Designing a nanobody against a bacterial GIY-YIG nuclease family protein

The target is a GIY-YIG nuclease family protein from bacteria: MKRPVIYILSNERNTVLYIGVTSNLIQRVYQHKHKTIRGFSAKYNLTKLVYFETFDDMDNAITREKRLKQWHRRWQERLIGEMNPDWRDLYFDII

The starting binder is a nanobody, numbered sequentially along its chain: EVKLVESGGGLVQPGGSLRLSCAASGGIFSLSEFGWYRQTPGKQRDLVADINKYGDTYYGDSVKGRFTISRDNTKNTVYLQMNSLKPEDTAVYYCARIDSTRQSPGARYSIYWGQGTQVTVSS

Here is the predicted structure of the unmutated complex.
């Protein structure tokens, strides 16, 4: 069963972050990697999946996404660094 | 089972103060993130303040400088100290608890909500 997911993408150097929400993480990251999505992530080549969380419903995922977007960048980096210390591309773990 | 019980709401004059409490049971309190939200009829719940497991805090622009969120891990309680209250602060205030199944990417997160406590600021 596909679940709502919040996810964080980075560029290769981990200097720019994008936070999004989707009901199909594999497809959404694939689209980012193959540049079929216009906007901020395409402009900054944000294709590395560095973090994600799953939820039981979309409203809770959106609530979490809004909260994370308001965090200071340092707190976002600490979350990523604690949960994914090597800042690996997690996409290859979920396919 | 996770339970959240808010208390401390009430009627107060503009400029007054209230302290909301959220008593949490179940799970591991020290690993949870918490937030206070508020809602007026016909509108979506708005984030008022949040606090993560490290004690970092965030405040909505309309309450920054007037409200303080805190947590007491020994009493399993989260507080919202509300000072310099304005009529615009009138709302039902909800405690939210954010838990995960594990401390790793891809963990399942759940958000639990209390029943809410009414805060009314009127002259």
């Amino acid at each position: 069963m596909k679940r709502p997911v919040i996810y964080i993408l980075s560029n290769e150097r981990n200097t720019v972050l994008y936070i999004g929400v989707t009901s199909n993480l594999i497809q959404r990251v694939y689209q980012h990697k193959h540049k079929t999505i216009r906007g901020f992530s395409a402009k900054y080549n944000l294709t590395k999946l560095v973090y994600f969380e799953t939820f039981d419903d979309m409203d809770n995922a959106i609530t979490r996404e809004k909260r994370l977007k308001q965090w200071h960048r340092r707190w976002q980096e600490r979350l990523i660094g604690e949960m994914n210390p090597d800042w690996r591309d997690l996409y290859f773990d979920i396919i | 089972e996770v339970k959240l019980v808010e208390s401390g709401g009430g009627l107060v004059q503009p400029g007054g103060s209230l302290r909301l409490s959220c008593a949490a049971s179940g799970g591991i309190f020290s690993l949870s993130e918490f937030g206070w939200y508020r809602q007026t009829p016909g509108k979506q719940r708005d984030l008022v303040a949040d606090i993560n497991k490290y004690g970092d805090t965030y405040y909505g622009d309309s309450v920054k400088g007037r409200f303080t969120i805190s947590r007491d891990n020994t009493k399993n309680t989260v507080y919202l100290q509300m000072n310099s209250l304005k009529p615009e602060d009138t709302a039902v205030y909800y405690c939210a608890r954010i838990d995960s199944t594990r401390q790793s990417p891809g963990a399942r997160y759940s958000i639990y909500w209390g029943q809410g406590t009414q805060v009314t600021v009127s002259s």

All structures and shifts in binding described here come from computation, and none has been measured.

Are the binder changes Gln103 to Leu and Pro105 to Leu, both in CDR3, a predicted gain, loss, or wash? A loss. Leu103 gives up the contact with target Met83, while Leu105 trades target Tyr51, Met83 and Leu90 for Phe52, Asp93 and Ile94. Backbone hydrogen bonds from the binder to target Phe52 and Arg67 also disappear. Either change could be responsible, and the starting design remains the incumbent.

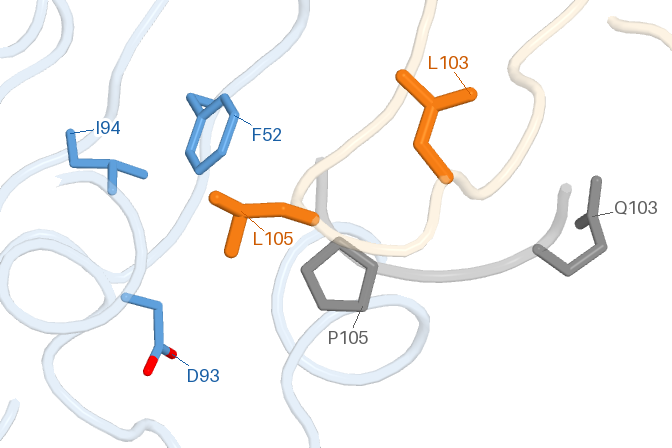
Gln103 to Leu and Pro105 to Leu, with the old side chains (gray) overlaid on the new (orange) near target Phe52, Asp93 and Ile94 (blue). In every panel, a dashed line is a polar contact in that particular model; a bond that most other predictions lack is treated as absent in the text.

Is pairing Pro105 to Ile with Tyr109 to Ile predicted to raise, lower, or preserve binding? To raise it. Ile105 settles against target Phe52 and Asp93. Ile109 loses the tyrosine's hydrogen bond to target Tyr51, but still lies against Glu53 and Phe55 and bonds to the Thr54 backbone. Binder Ala107 takes over from Gly106 in bonding to the target's Phe52 backbone. Isoleucine favors an extended chain, which may help CDR3 pair with this target strand. Both changes enter the incumbent, their separate contributions unknown.

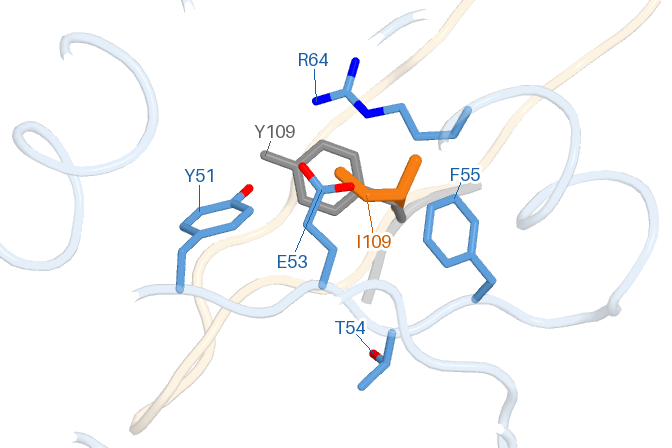
Tyr109 to Ile beside target Tyr51, Glu53, Thr54, Phe55 and Arg64.

What is the verdict on Ala107 to Gly in CDR3: tighter, looser, or the same predicted binding? Looser. Alanine forms backbone hydrogen bonds with target Phe52 and Thr54, whereas glycine holds only Thr54. Removing the methyl group makes the chain more flexible, which probably makes it costlier to hold against the strand. Ala107 stays.

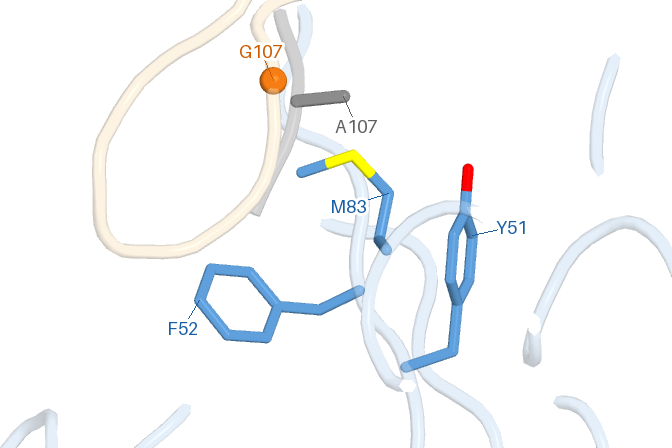
Ala107 to Gly near target Tyr51, Phe52 and Met83.

Assume Arg102 to Lys is introduced in CDR3. Is binding predicted to drop? No, it is predicted to stay about level. The arginine only grazes target Glu82 and Met83, and the lysine finds no lasting partner. Exchanging one positive side chain for another seems to matter little at so light a contact, and the incumbent stands.

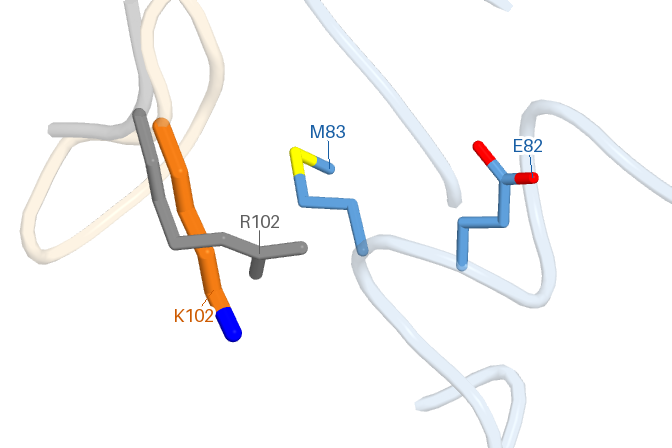
Arg102 to Lys near target Glu82 and Met83.

A quick check on Ile111 to Lys, late in CDR3: gain, loss, or wash? A predicted loss. Both side chains rest against target Asn60, so the contacts do not explain it. Lysine may pay a price for bringing a charge where a compact hydrophobic group sat. The incumbent keeps Ile111.

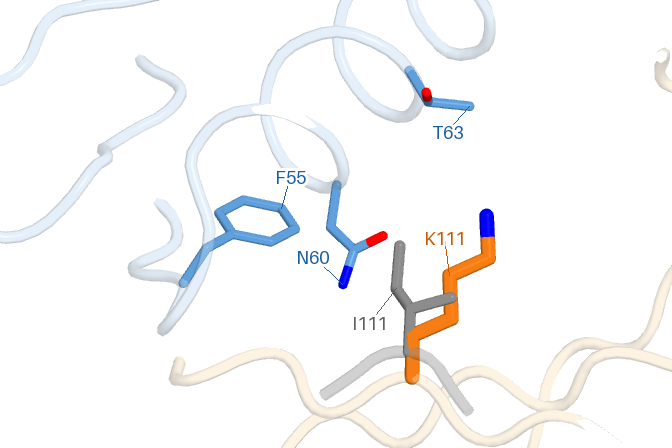
Ile111 to Lys with target Phe55, Asn60 and Thr63.

Does Tyr54 to Trp, in CDR2, raise, lower, or preserve predicted binding? It roughly preserves it. Tyrosine leans on target Arg78 and hydrogen bonds to Glu82. Tryptophan loses that bond but lies against both residues, so its broader ring may make up the difference. The candidate is not adopted.

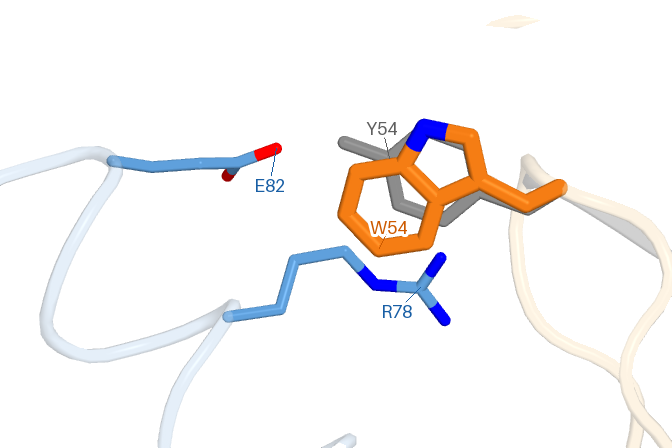
Tyr54 to Trp beside target Arg78 and Glu82.

With Ala107 to Gly and Ile109 to Tyr together, is modelled binding tighter, looser, or the same? Looser. The restored tyrosine regains its hydrogen bond to target Tyr51, and new bonds to Arg67 and Trp71 appear elsewhere. However, Gly107 again loses the backbone bond to target Phe52, and binder Ile105 slips off target Asp93. The glycine is unfavorable alone and could account for the result. Neither change is kept.

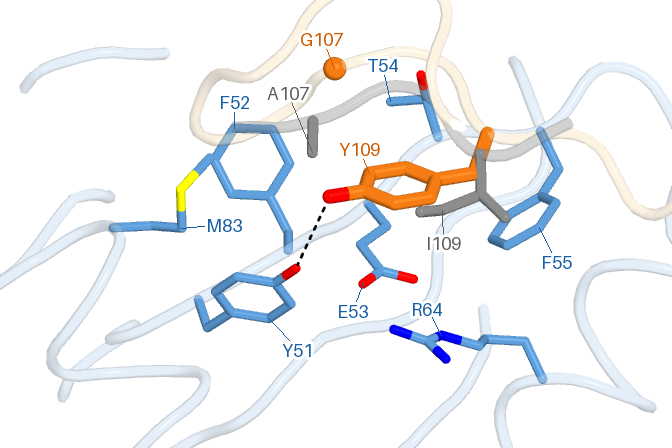
Ala107 to Gly and Ile109 to Tyr along target Tyr51 through Phe55.

Suppose a candidate carries Tyr58 to Phe in CDR2 and Ile105 to Val in CDR3. Is binding expected to fall? No, it is expected to hold about steady. Phe58 cannot hydrogen bond to target Gln70, but still touches it and also reaches Trp75. Val105 keeps the contacts with target Phe52 and Asp93. Both trims seem tolerable, though their effects could cancel, and the incumbent is unchanged.

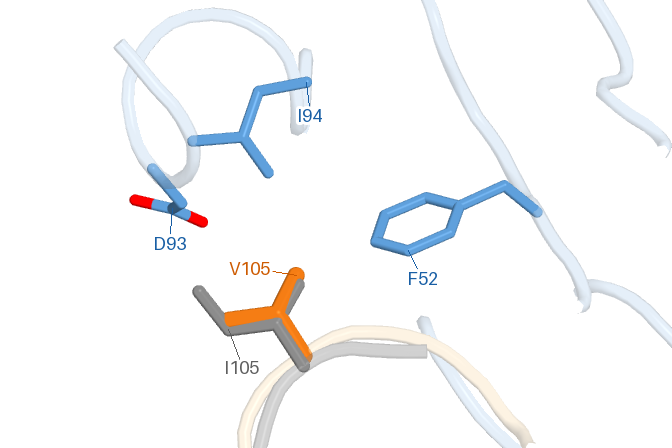
Ile105 to Val with target Phe52, Asp93 and Ile94.

Is Arg108 to Leu, in CDR3, a gain, a loss, or a wash? A computed loss. Leucine removes a positive charge from the vicinity of target Arg3 and adds contact with Thr54 and Phe55. Next door, however, binder Ala107 loses its backbone bond to target Phe52, suggesting that strand pairing outweighs relief from charge repulsion. Arg108 remains.

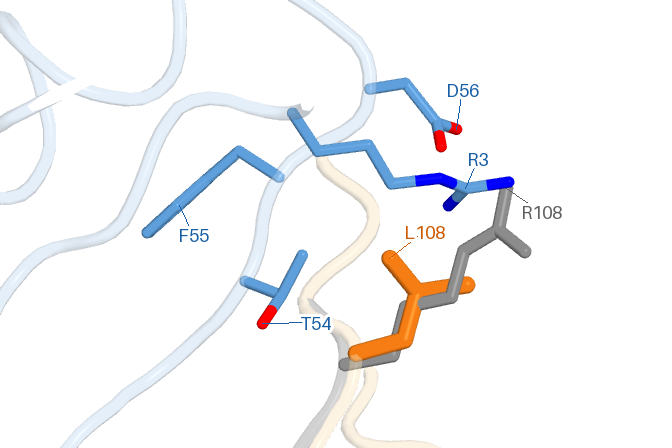
Arg108 to Leu among target Arg3, Thr54, Phe55 and Asp56.

Would Ile111 to Asp raise, lower, or preserve binding? It is predicted to lower it. Aspartate stays against target Asn60 and even adds a hydrogen bond to it. With both charges now faring worse than isoleucine, a reasonable inference is that partly stripping water from a charged group here costs more than the site repays. The candidate is dropped.

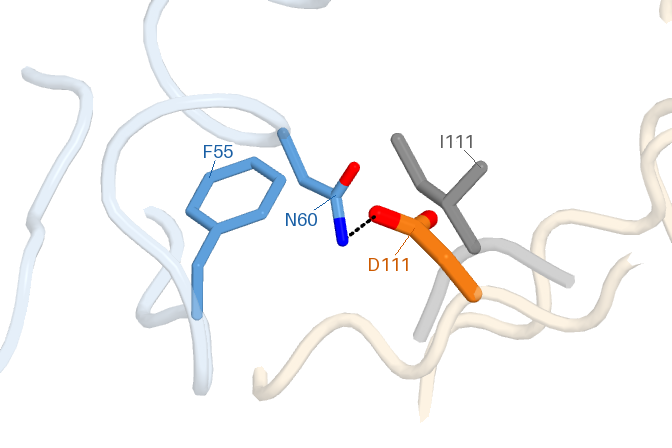
Ile111 to Asp beside target Phe55 and Asn60.

What is the verdict on Asp50 to Thr plus Tyr54 to Phe, both in CDR2: tighter, looser, or the same? Looser, by prediction. Thr50 replaces a salt bridge to target Arg67 with a neutral hydrogen bond. Phe54 lacks the hydroxyl that reaches target Glu82 and no longer sits steadily on Arg78. The two effects cannot be separated, and neither change carries forward.

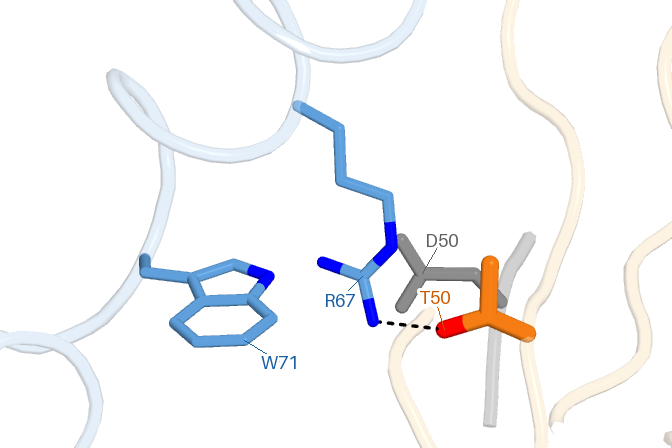
Asp50 to Thr near target Arg67 and Trp71.

Assume Gly106 to Ser and Ile109 to Phe are made in CDR3. Is binding predicted to drop? Yes, it is. Ser106 makes fuller contact with target Phe52, and Phe109 adds target Arg64 to its neighbors, but binder Ala107 loses its bond to the Phe52 backbone. Extra side-chain contact again appears a poor exchange for that pairing, so the incumbent holds.

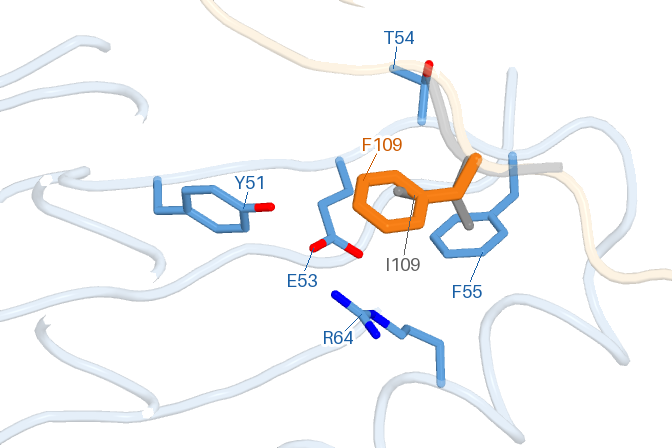
Ile109 to Phe with target Tyr51, Glu53, Thr54, Phe55 and Arg64.

A quick check on Arg102 to Trp: gain, loss, or wash? A predicted loss. Tryptophan rests on target Met83, which arginine only brushes along with Glu82. The contacts offer no clear cause. Since lysine is tolerated, a flexible positive side chain may suit the area around that glutamate better than a bulky ring. Arg102 is retained.

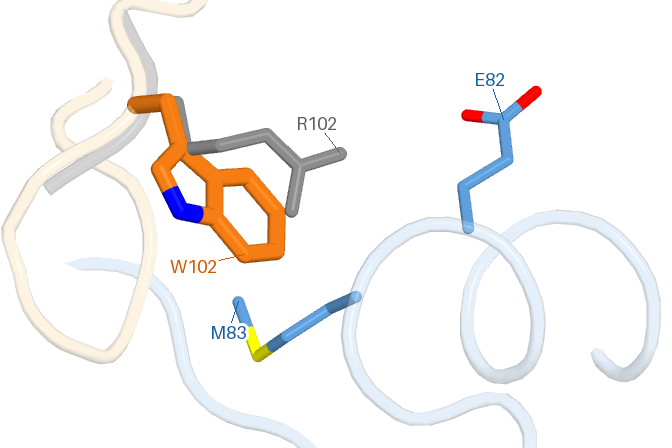
Arg102 to Trp beside target Glu82 and Met83.

Does Asp50 to Trp raise, lower, or preserve computed binding? It more or less preserves it. Target Arg67 loses its salt bridges to both binder Asp50 and Glu33, while the new ring lies against target Trp71 and Trp75. Aromatic contact plausibly compensates for the lost charge pairing. The incumbent keeps Asp50.

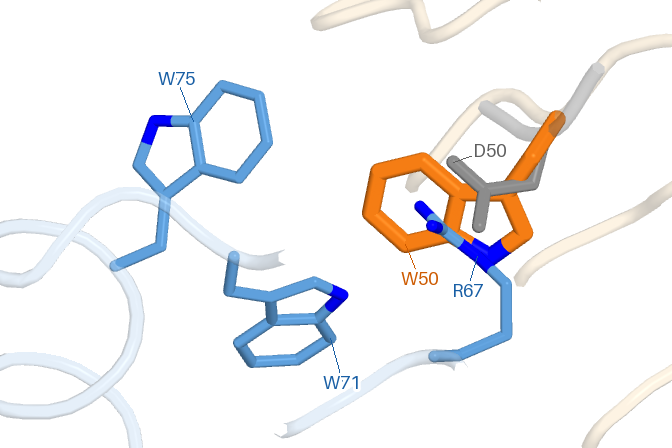
Asp50 to Trp among target Arg67, Trp71 and Trp75.

Does Glu33 to Asp, in CDR1, leave predicted binding tighter, looser, or the same? Tighter. Glutamate forms salt bridges with target Arg64 and Arg67, while the shorter aspartate has no persistent partner on the target. Binder Tyr58 also shifts from target Gln70 to Arg67. These contacts do not readily explain the improvement, but Asp33 joins the incumbent.

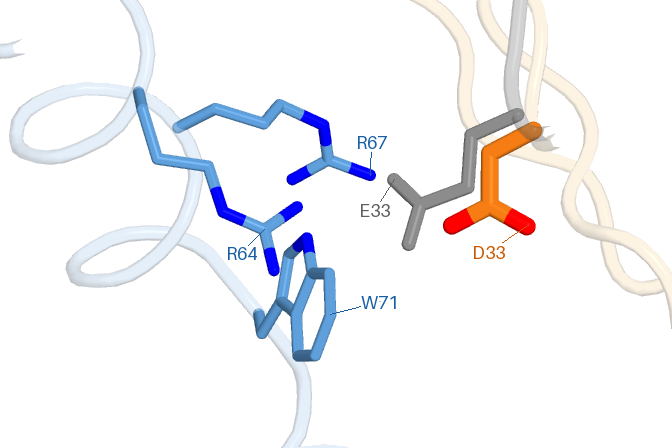
Glu33 to Asp near target Arg64, Arg67 and Trp71.

Suppose Ile98 to Val and Ile111 to Asp are combined in CDR3. Is binding predicted to drop? Yes, and steeply. In the incumbent, Ile98 skims target Arg64, while Ile111 touches target Asn60 and bonds to it through the backbone. The candidate cannot be placed reliably on the target, so its contacts are unknown. Asp111 is a suspect given its earlier result, though that does not establish why this drop is so large. The pair is discarded.

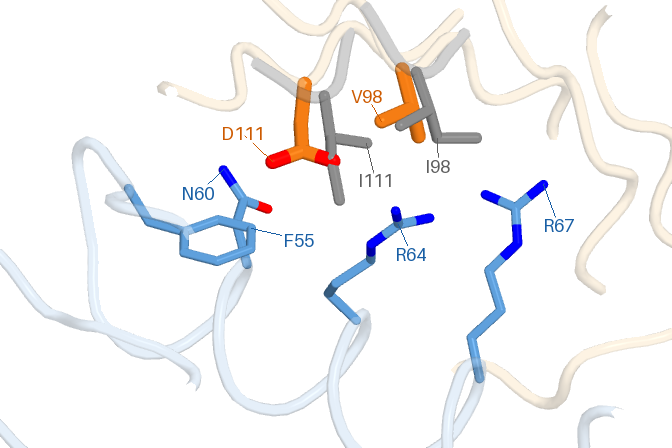
Ile98 to Val and Ile111 to Asp with target Phe55, Asn60, Arg64 and Arg67.

Are Tyr54 to Phe and Ile109 to Arg together a gain, a loss, or a wash? A large predicted loss. Phe54 stays on target Arg78 but loses the hydrogen bond to Glu82, and binder Arg102 loses a bond it now makes to that residue's backbone. Arg109 gains a salt bridge to target Glu53 and a hydrogen bond to Tyr51, yet brings its charge close to Arg64. Repulsion there and the lost hold on Glu82 may both contribute. The incumbent stands.

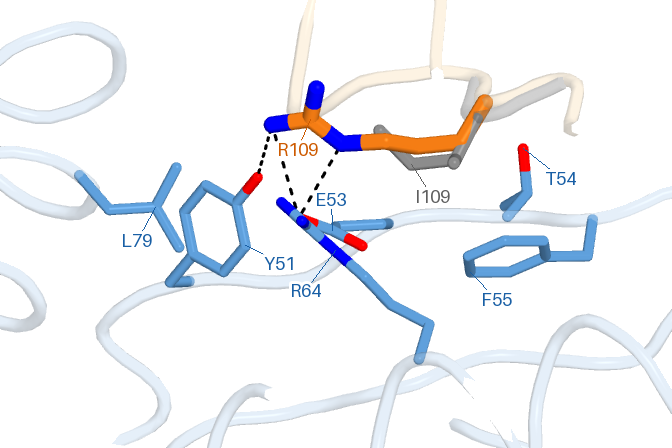
Ile109 to Arg among target Tyr51, Glu53, Phe55 and Arg64.

Is combining Tyr58 to Phe with Ile98 to Val expected to raise, lower, or preserve binding? To raise it. Phe58 lies against target Arg67 just as tyrosine does, and Val98, like isoleucine, hardly reaches target Arg64. The contacts reveal neither the reason nor which change matters, and both are adopted. Valine's presence here also suggests that it was not the sole cause of the steep drop with Asp111.

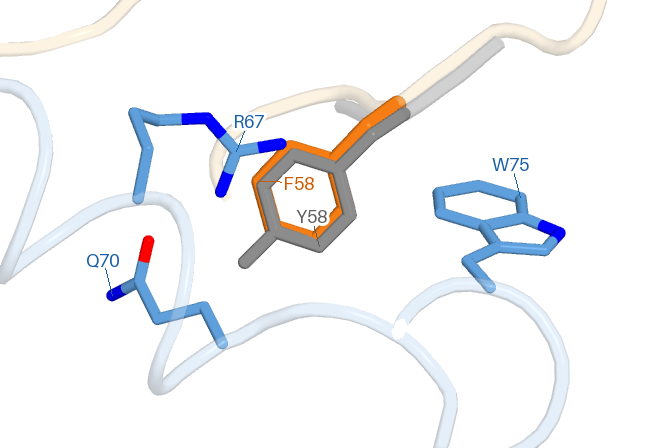
Tyr58 to Phe near target Arg67, Gln70 and Trp75.

This candidate is the best overall and is predicted to bind far better than the start, with a confidently modelled interface. It carries Glu33 to Asp, Tyr58 to Phe, Ile98 to Val, Pro105 to Ile and Tyr109 to Ile: EVKLVESGGGLVQPGGSLRLSCAASGGIFSLSDFGWYRQTPGKQRDLVADINKYGDTFYGDSVKGRFTISRDNTKNTVYLQMNSLKPEDTAVYYCARVDSTRQSIGARISIYWGQGTQVTVSS

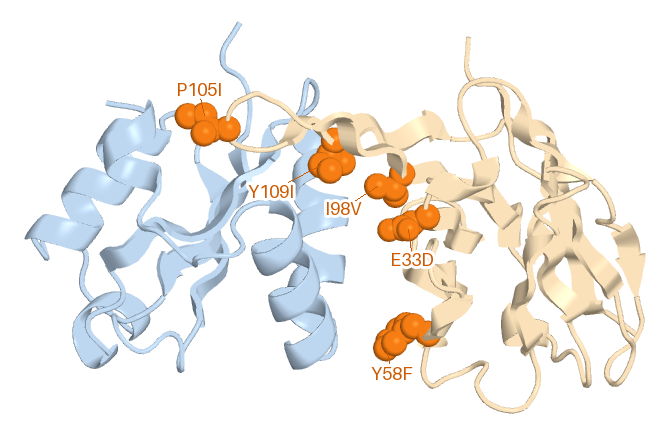
The final complex, with the target in pale blue, the binder in pale orange and the side chains that differ from the start as orange spheres.

What, then, does this target want from a binder? The predictions favor a CDR3 that runs along the target strand, with binder Ala107 bonding to the backbones of target Phe52 and Thr54. On either side they favor branched hydrophobic residues, at binder position 105 against target Phe52 and at 109 against target Glu53 and Phe55. Binder Ile111 suits target Asn60, and binder Arg108 forms a salt bridge with target Asp56 in the final model.

On the target helices, the favored design sets binder Tyr54 against Arg78 and Glu82, binder Asp56 against Trp75 and Arg78, and binder Asp50 and Phe58 against Arg67. Within the binder, tryptophan is tolerated at 50 or 54 and lysine at 102, while aspartate is preferred to glutamate at 33.

The predictions argue against glycine at 107, leucine at 108, tryptophan at 102 and either charge at 111. Phenylalanine at 54 and arginine at 109 are also doubtful, though seen only in paired changes. Added contacts alone are a poor guide to predicted binding: every candidate that breaks the backbone bond between binder position 107 and target Phe52 fares worse, whatever it gains elsewhere.